Client: Which surface of the target does the binder cover?

Consultant: A helix and a neighbouring strand on a heme-binding protein from Pseudomonadota, with the adjoining loops. Every structure and every change in binding here is a computed prediction rather than a measurement.

Client: The target sequence is: MSKMKQKLFAGFFAAGSMVVAFSAGAQVSTSGYVLPMNLALQGALEAVQTCAAKGYDVTATVVDVAGTPQVVLRGDHATIHTKDTAYRKAYTIVTMGPIFHLDVTSQFLDTLAKYPPLAAQGLAATPNVLALPGGAAIKVHDEIVAGIGVGGSPGGDKDEACAKAGVAKIQAGLPH

The starting minibinder, 63 residues long, is: QSFELDDDDIFKFPLDDDDDDPDDRYIENIAKDLGLMEGRSYHVEVIDRNGNTHKFTLSKKKK

What does binder Tyr26 to Val do?

Consultant: Each mutant is compared with the template, the best design so far. For now that is the starting binder, which the model cannot place reliably, so Tyr26 has no known partner. The replacement is predicted to be tolerated, without benefit, and is not kept. Val26 rests against target Asn38.

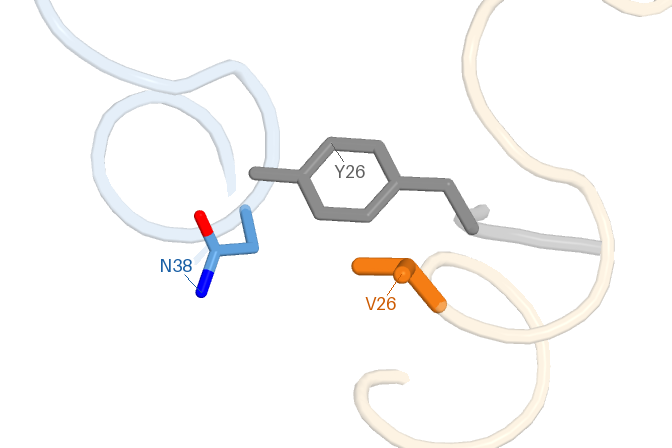
Binder Tyr26 to Val near target Asn38, with the old binder overlaid on the new pose, the old side chain gray, the new one orange and the target blue. Throughout, dashed lines are the polar contacts of just the one model drawn; the description keeps to bonds found in a majority of the models.

Client: And binder Tyr26 to Val together with His43 to Asn?

Consultant: Neither original residue has a defined contact. Binding is about as likely as before, by the model, and the template stays. This mutant also lacks a settled position.

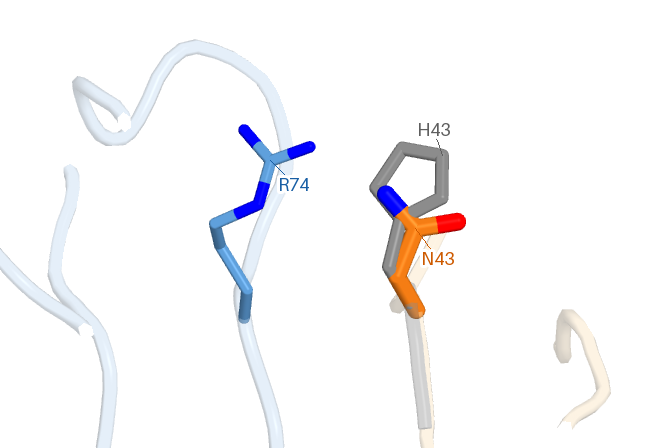
Binder His43 to Asn, with target Arg74.

Client: What about binder Val44 to Asp?

Consultant: Val44, in the fourth strand, has no assignable partner. The replacement is predicted to be damaging. Placement remains uncertain, so contacts offer no explanation, though aspartate generally suits strands less well than valine.

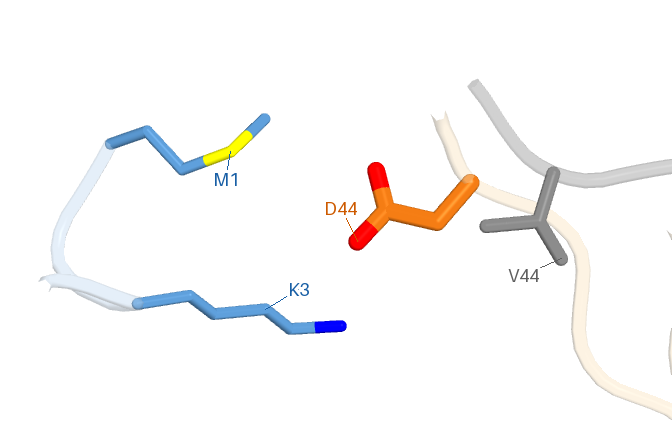
Binder Val44 to Asp, with target Met1 and Lys3 and the old binder overlaid on the new pose.

Client: Binder Val46 to Leu?

Consultant: Val46, in the same strand, likewise has no established contacts. The modelled interface improves, and this mutant becomes the template. The binder now has a defined position, with Leu46 against target Met37 and Val71. The longer side chain probably reaches a hydrophobic patch that valine covers poorly.

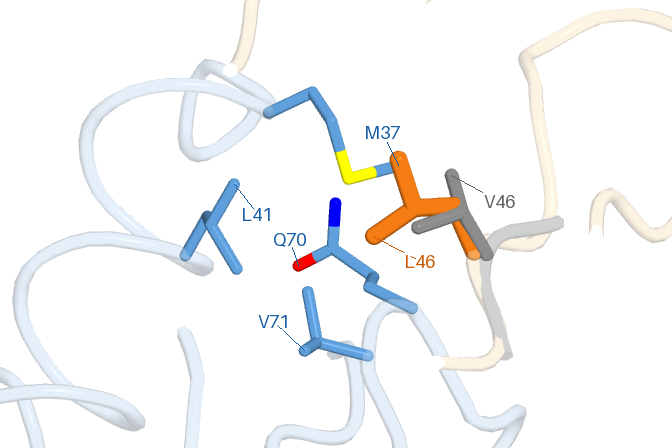
Binder Val46 to Leu, with target Met37, Leu41, Gln70 and Val71.

Client: How does binder Glu45 to His fare?

Consultant: Glu45 lies against target Val72, shares a backbone hydrogen bond with it and forms a salt bridge with target Lys83. The mutant is less likely to bind, by the model. It has no reliable placement, plausibly because histidine lacks the negative charge that pairs with the lysine.

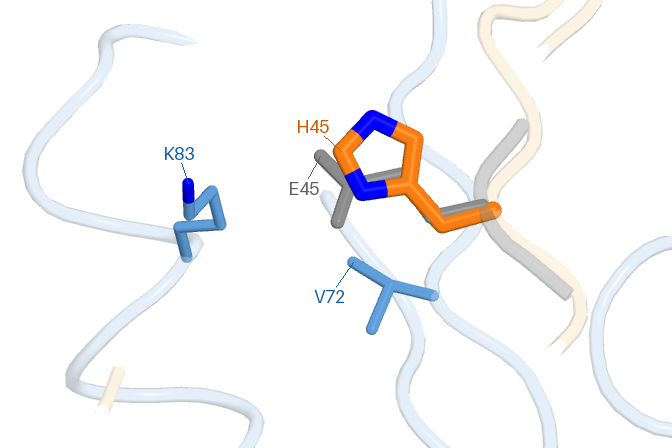
Binder Glu45 to His, with target Val72 and Lys83.

Client: And binder Glu45 to Phe?

Consultant: The starting point is again glutamate's contact with target Val72 and Lys83. The modelled interface deteriorates sharply. No dependable arrangement emerges, suggesting that an aromatic ring cannot stand in for the charge pair.

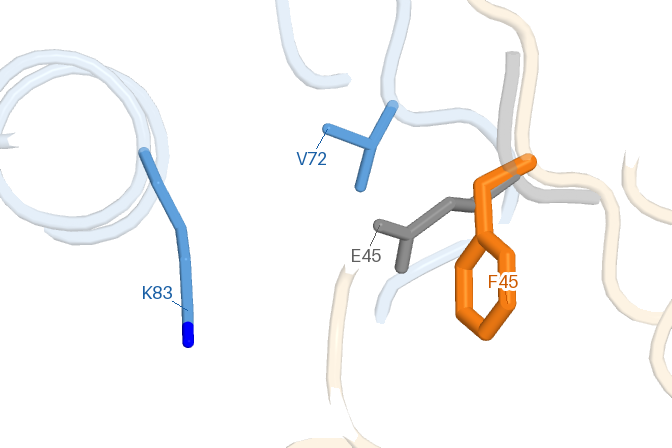
Binder Glu45 to Phe, with target Val72 and Lys83.

Client: What about the binder's own Met37 to Tyr?

Consultant: This loop residue touches target Gln49 and hydrogen-bonds to it through its backbone. The replacement is predicted to be damaging. The binder's position becomes uncertain, perhaps because a rigid ring fits less easily than flexible methionine.

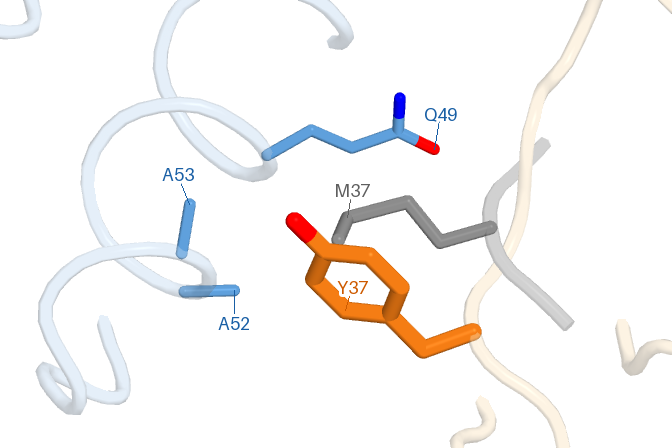
Binder Met37 to Tyr, with target Gln49, Ala52 and Ala53.

Client: Binder Glu45 to Trp?

Consultant: Against the template, where Glu45 engages target Val72 and Lys83, the modelled interface deteriorates. Trp45 keeps the packing and backbone bond with Val72, but the salt bridge goes and contacts elsewhere rearrange. All three replacements here remove the negative charge, which is the likely common cost.

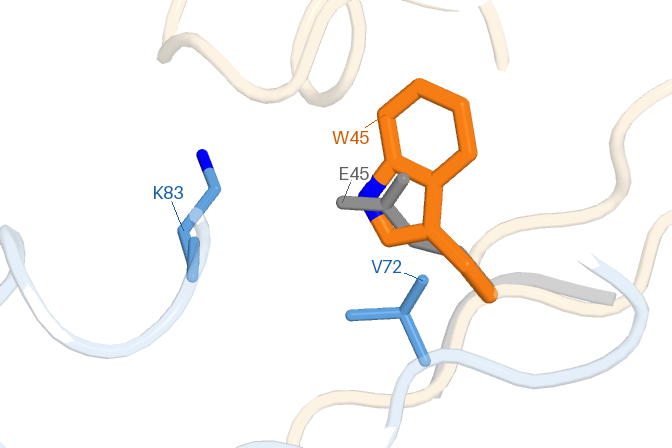
Binder Glu45 to Trp, with target Val72 and Lys83.

Client: Suppose binder Glu45 to Trp comes with Leu46 to Phe?

Consultant: Glu45 meets target Val72 and Lys83, while Leu46 covers target Met37 and Val71. This mutant is far less likely to bind, by the model. It cannot be placed with confidence. Since Trp45 alone costs less, Phe46 appears to add harm, possibly by crowding.

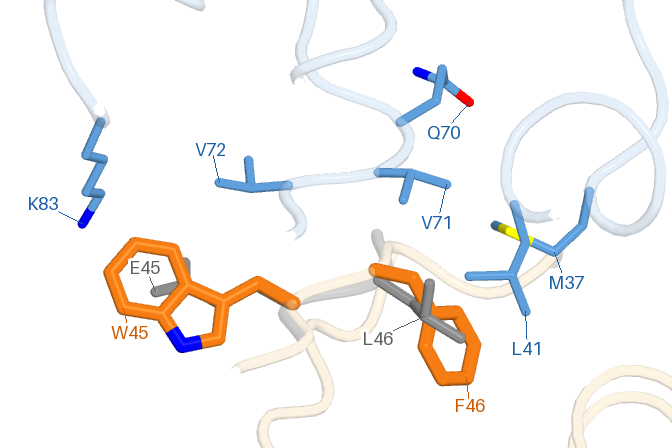
Binder Glu45 to Trp and Leu46 to Phe, with target Met37, Val71, Val72 and Lys83 among the residues drawn.

Client: What does binder Asp19 to Pro do?

Consultant: Asp19 sits in a loop with no lasting target contact. The replacement is predicted to be advantageous and joins the template. Pro19 makes no consistent contact either. Elsewhere, binder Tyr26 takes over from Ile30 on target Met37, and binder Leu34 leaves target Leu41. Proline may restrain a very acidic loop, but the contacts do not explain the gain.

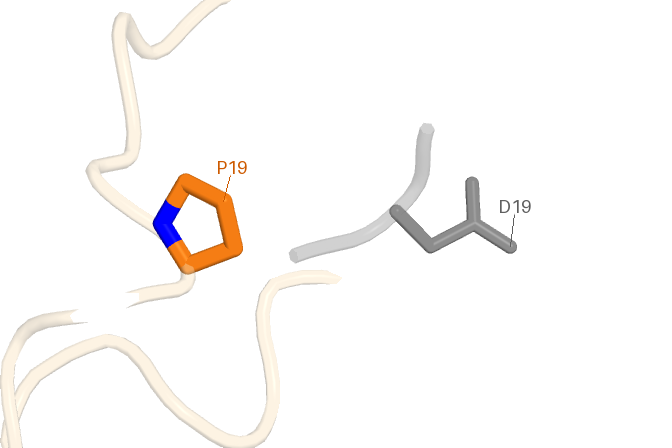
Binder Asp19 to Pro, with the old binder overlaid on the new pose and no target residue near enough to draw.

Client: And binder Tyr26 to Val with Leu46 to Val?

Consultant: Tyr26 now touches target Met37, and Leu46 touches target Val71. The pair is predicted to be severely damaging. The binder loses its defined position. Shortening residue 46 undoes an earlier gain and is a likely cause, although the two effects are not separated here.

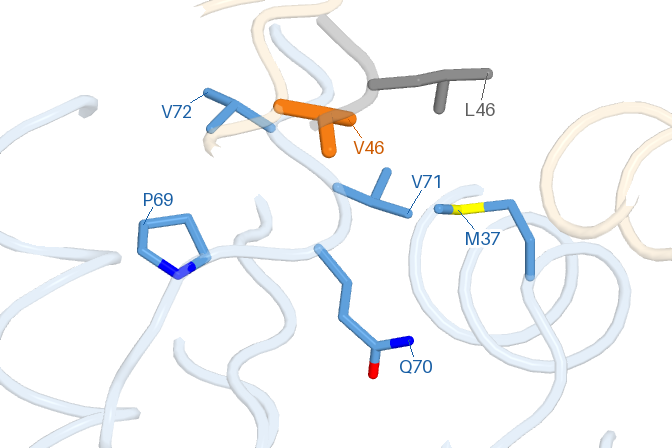
Binder Leu46 to Val, with the mutant overlaid on the earlier pose near target Met37, Pro69, Gln70, Val71 and Val72.

Client: Binder Leu36 to Gln with Leu46 to Phe?

Consultant: Leu36, in a loop, leans on target Leu45, and Leu46 on target Val71. The modelled interface deteriorates greatly. No clear docking remains. A polar amide facing leucine, a bulky ring at position 46, or both could be responsible.

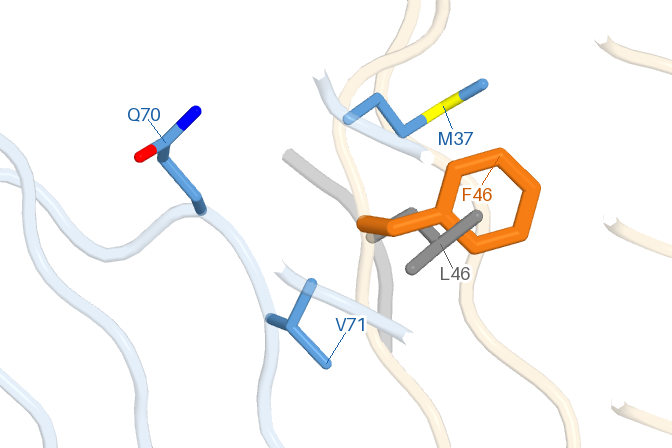
Binder Leu46 to Phe, with target Met37, Gln70 and Val71.

Client: How about binder Ala31 to Ile with Arg40 to Lys?

Consultant: Both are loop positions. Ala31 has no regular partner, whereas Arg40 touches target Ala52 and forms a salt bridge with target Asp57. The pair is predicted to be tolerated, leaving the template unchanged. Ile31 only grazes target Leu41, as Lys40 does target Asp76. Binder Ile30 and Leu34 regain their packing while Tyr26 loses its own, so the salt bridge may be dispensable or compensated.

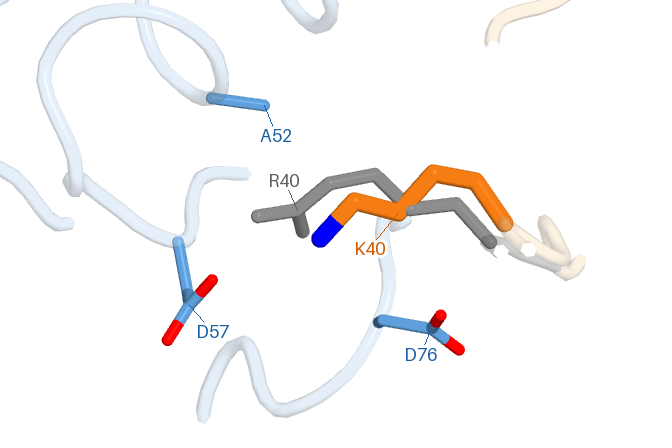
Binder Arg40 to Lys, with target Ala52, Asp57 and Asp76.

Client: Binder Tyr26 to Gln?

Consultant: Tyr26, in the third strand, lies against target Met37. By the model, the mutant is much less likely to bind. Gln26 finds no stable partner. Lost hydrophobic packing may contribute, but the previous mutant loses that contact without harm, so tyrosine may also support the binder's own fold.

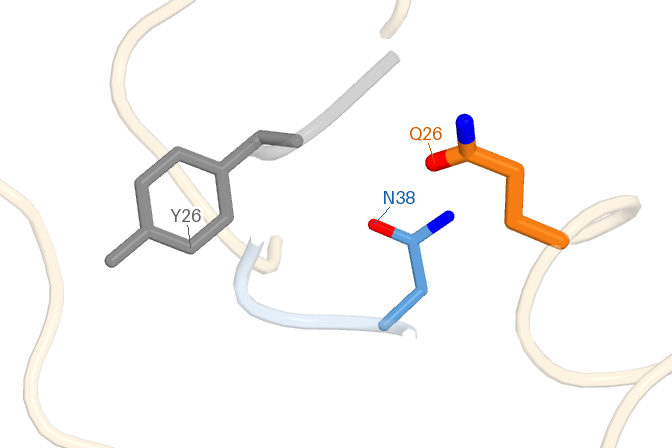
Binder Tyr26 to Gln, with target Asn38 and the old binder overlaid on the new pose.

Client: What about binder Gly35 to Thr?

Consultant: Gly35, in a loop, hydrogen-bonds through its backbone to target Gln49. The mutant is more likely to bind, by the model, and becomes the template. Thr35 keeps that bond. Binder Leu34 gains target Leu41 and Gln42, binder Ile30 replaces Tyr26 on target Met37, and binder Leu36 leaves target Leu45. Threonine, being less flexible, may steady the loop along the helix.

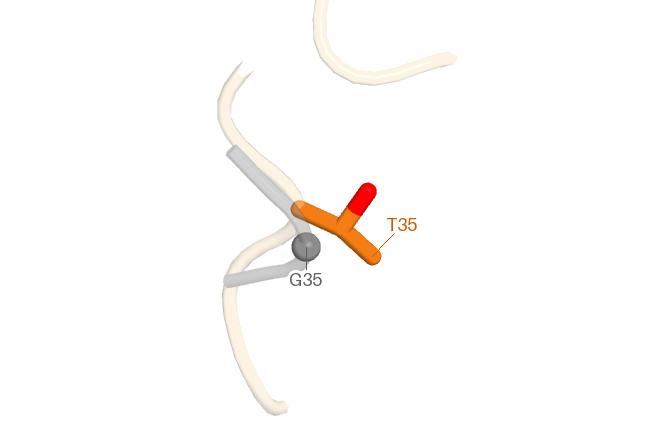
Binder Gly35 to Thr, with no target residue near enough to draw.

Client: And binder Ile30 to Glu with Leu46 to Tyr?

Consultant: Ile30, in the third strand, covers target Met37 and Leu41, and Leu46 covers target Met37 and Val71. The combination is predicted to be highly damaging. Glu30 makes no sustained contact, and Tyr46 retains only Met37. Charge and bulk probably both suit this hydrophobic patch poorly, though neither is isolated.

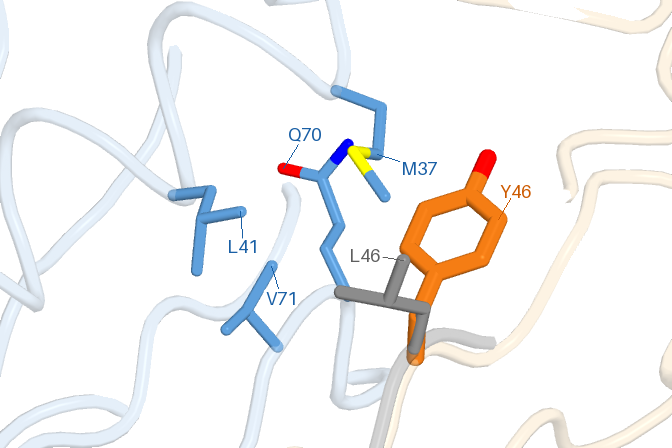
Binder Leu46 to Tyr, with target Met37, Leu41, Gln70 and Val71.

Client: Binder Asp17 to Gly with Ile30 to Val?

Consultant: Asp17, in a loop, has no persistent contact, while Ile30 rests on target Met37 and Leu41. The modelled interface improves, and both replacements enter the template. Neither new residue holds the target, but the binder shifts. Its Ile27 reaches target Met37, and its Asn29 touches target Asn38 and hydrogen-bonds to target Gln42, while its backbone bonds to target Gln49 disappear. The new seating may explain the gain, which cannot be assigned to either replacement alone.

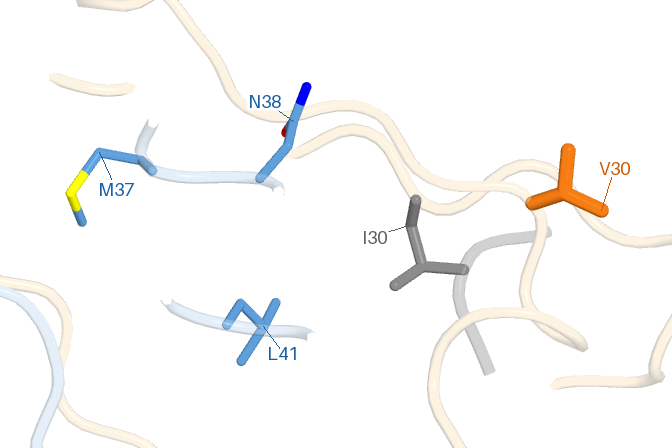
Binder Ile30 to Val, with target Met37, Asn38 and Leu41.

Client: What does binder Phe13 to Ile do?

Consultant: Phe13, in the second strand, has no consistent target partner. The replacement is predicted to be damaging. Ile13 contacts target Met37, Asn38 and Leu41, but binder Ile27 and Asn29 lose the contacts just described. It may compete with them for the same stretch of helix.

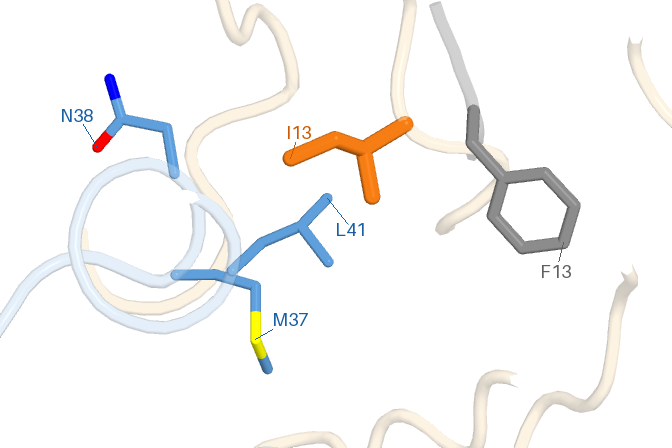
Binder Phe13 to Ile, with target Met37, Asn38 and Leu41.

Client: Which design is best overall?

Consultant: The one carrying Val46 to Leu, Asp19 to Pro, Gly35 to Thr, Asp17 to Gly and Ile30 to Val. By the model, it is far more likely to bind than the start, and its interface is confidently placed. Its sequence is: QSFELDDDDIFKFPLDGDPDDPDDRYIENVAKDLTLMEGRSYHVELIDRNGNTHKFTLSKKKK

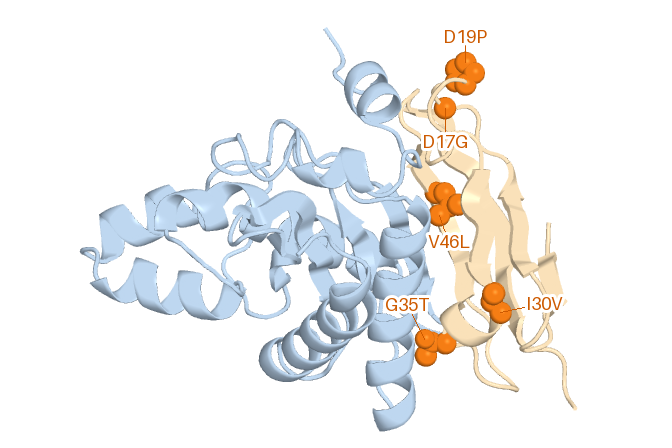
The whole final complex, with the target pale blue, the binder pale orange and the side chains that differ from the start as orange spheres.

Client: So what does this target want from a binder?

Consultant: The predictions favor a strand paired with the target's own, with binder Ser41, His43, Glu45 and Ile47 making backbone hydrogen bonds to target Asp76, Arg74, Val72 and Gln70, respectively. The clearest side-chain preferences are glutamate at binder position 45, facing target Lys83, and leucine at 46, against target Met37 and Val71. Beside them, binder Tyr42 and Val44 cover target Leu73.

Along the helix, the favored design puts hydrophobic side chains on hydrophobic ones, with binder Ile27 on target Met37 and binder Leu34 and Leu36 on target Leu45. Polar partners complete it, with binder Asn29 bonding to target Asn38 and Gln42, and binder Thr35 to target Glu46. Proline at binder position 19 is favored despite lacking direct contact.

In the binder, the predictions argue against aromatic rings at 45, aspartate at 44, tyrosine at 37, glutamine at 26 and isoleucine at 13. At 46, valine looks too short, and aromatic rings look too bulky, although the evidence on those rings comes only from paired replacements.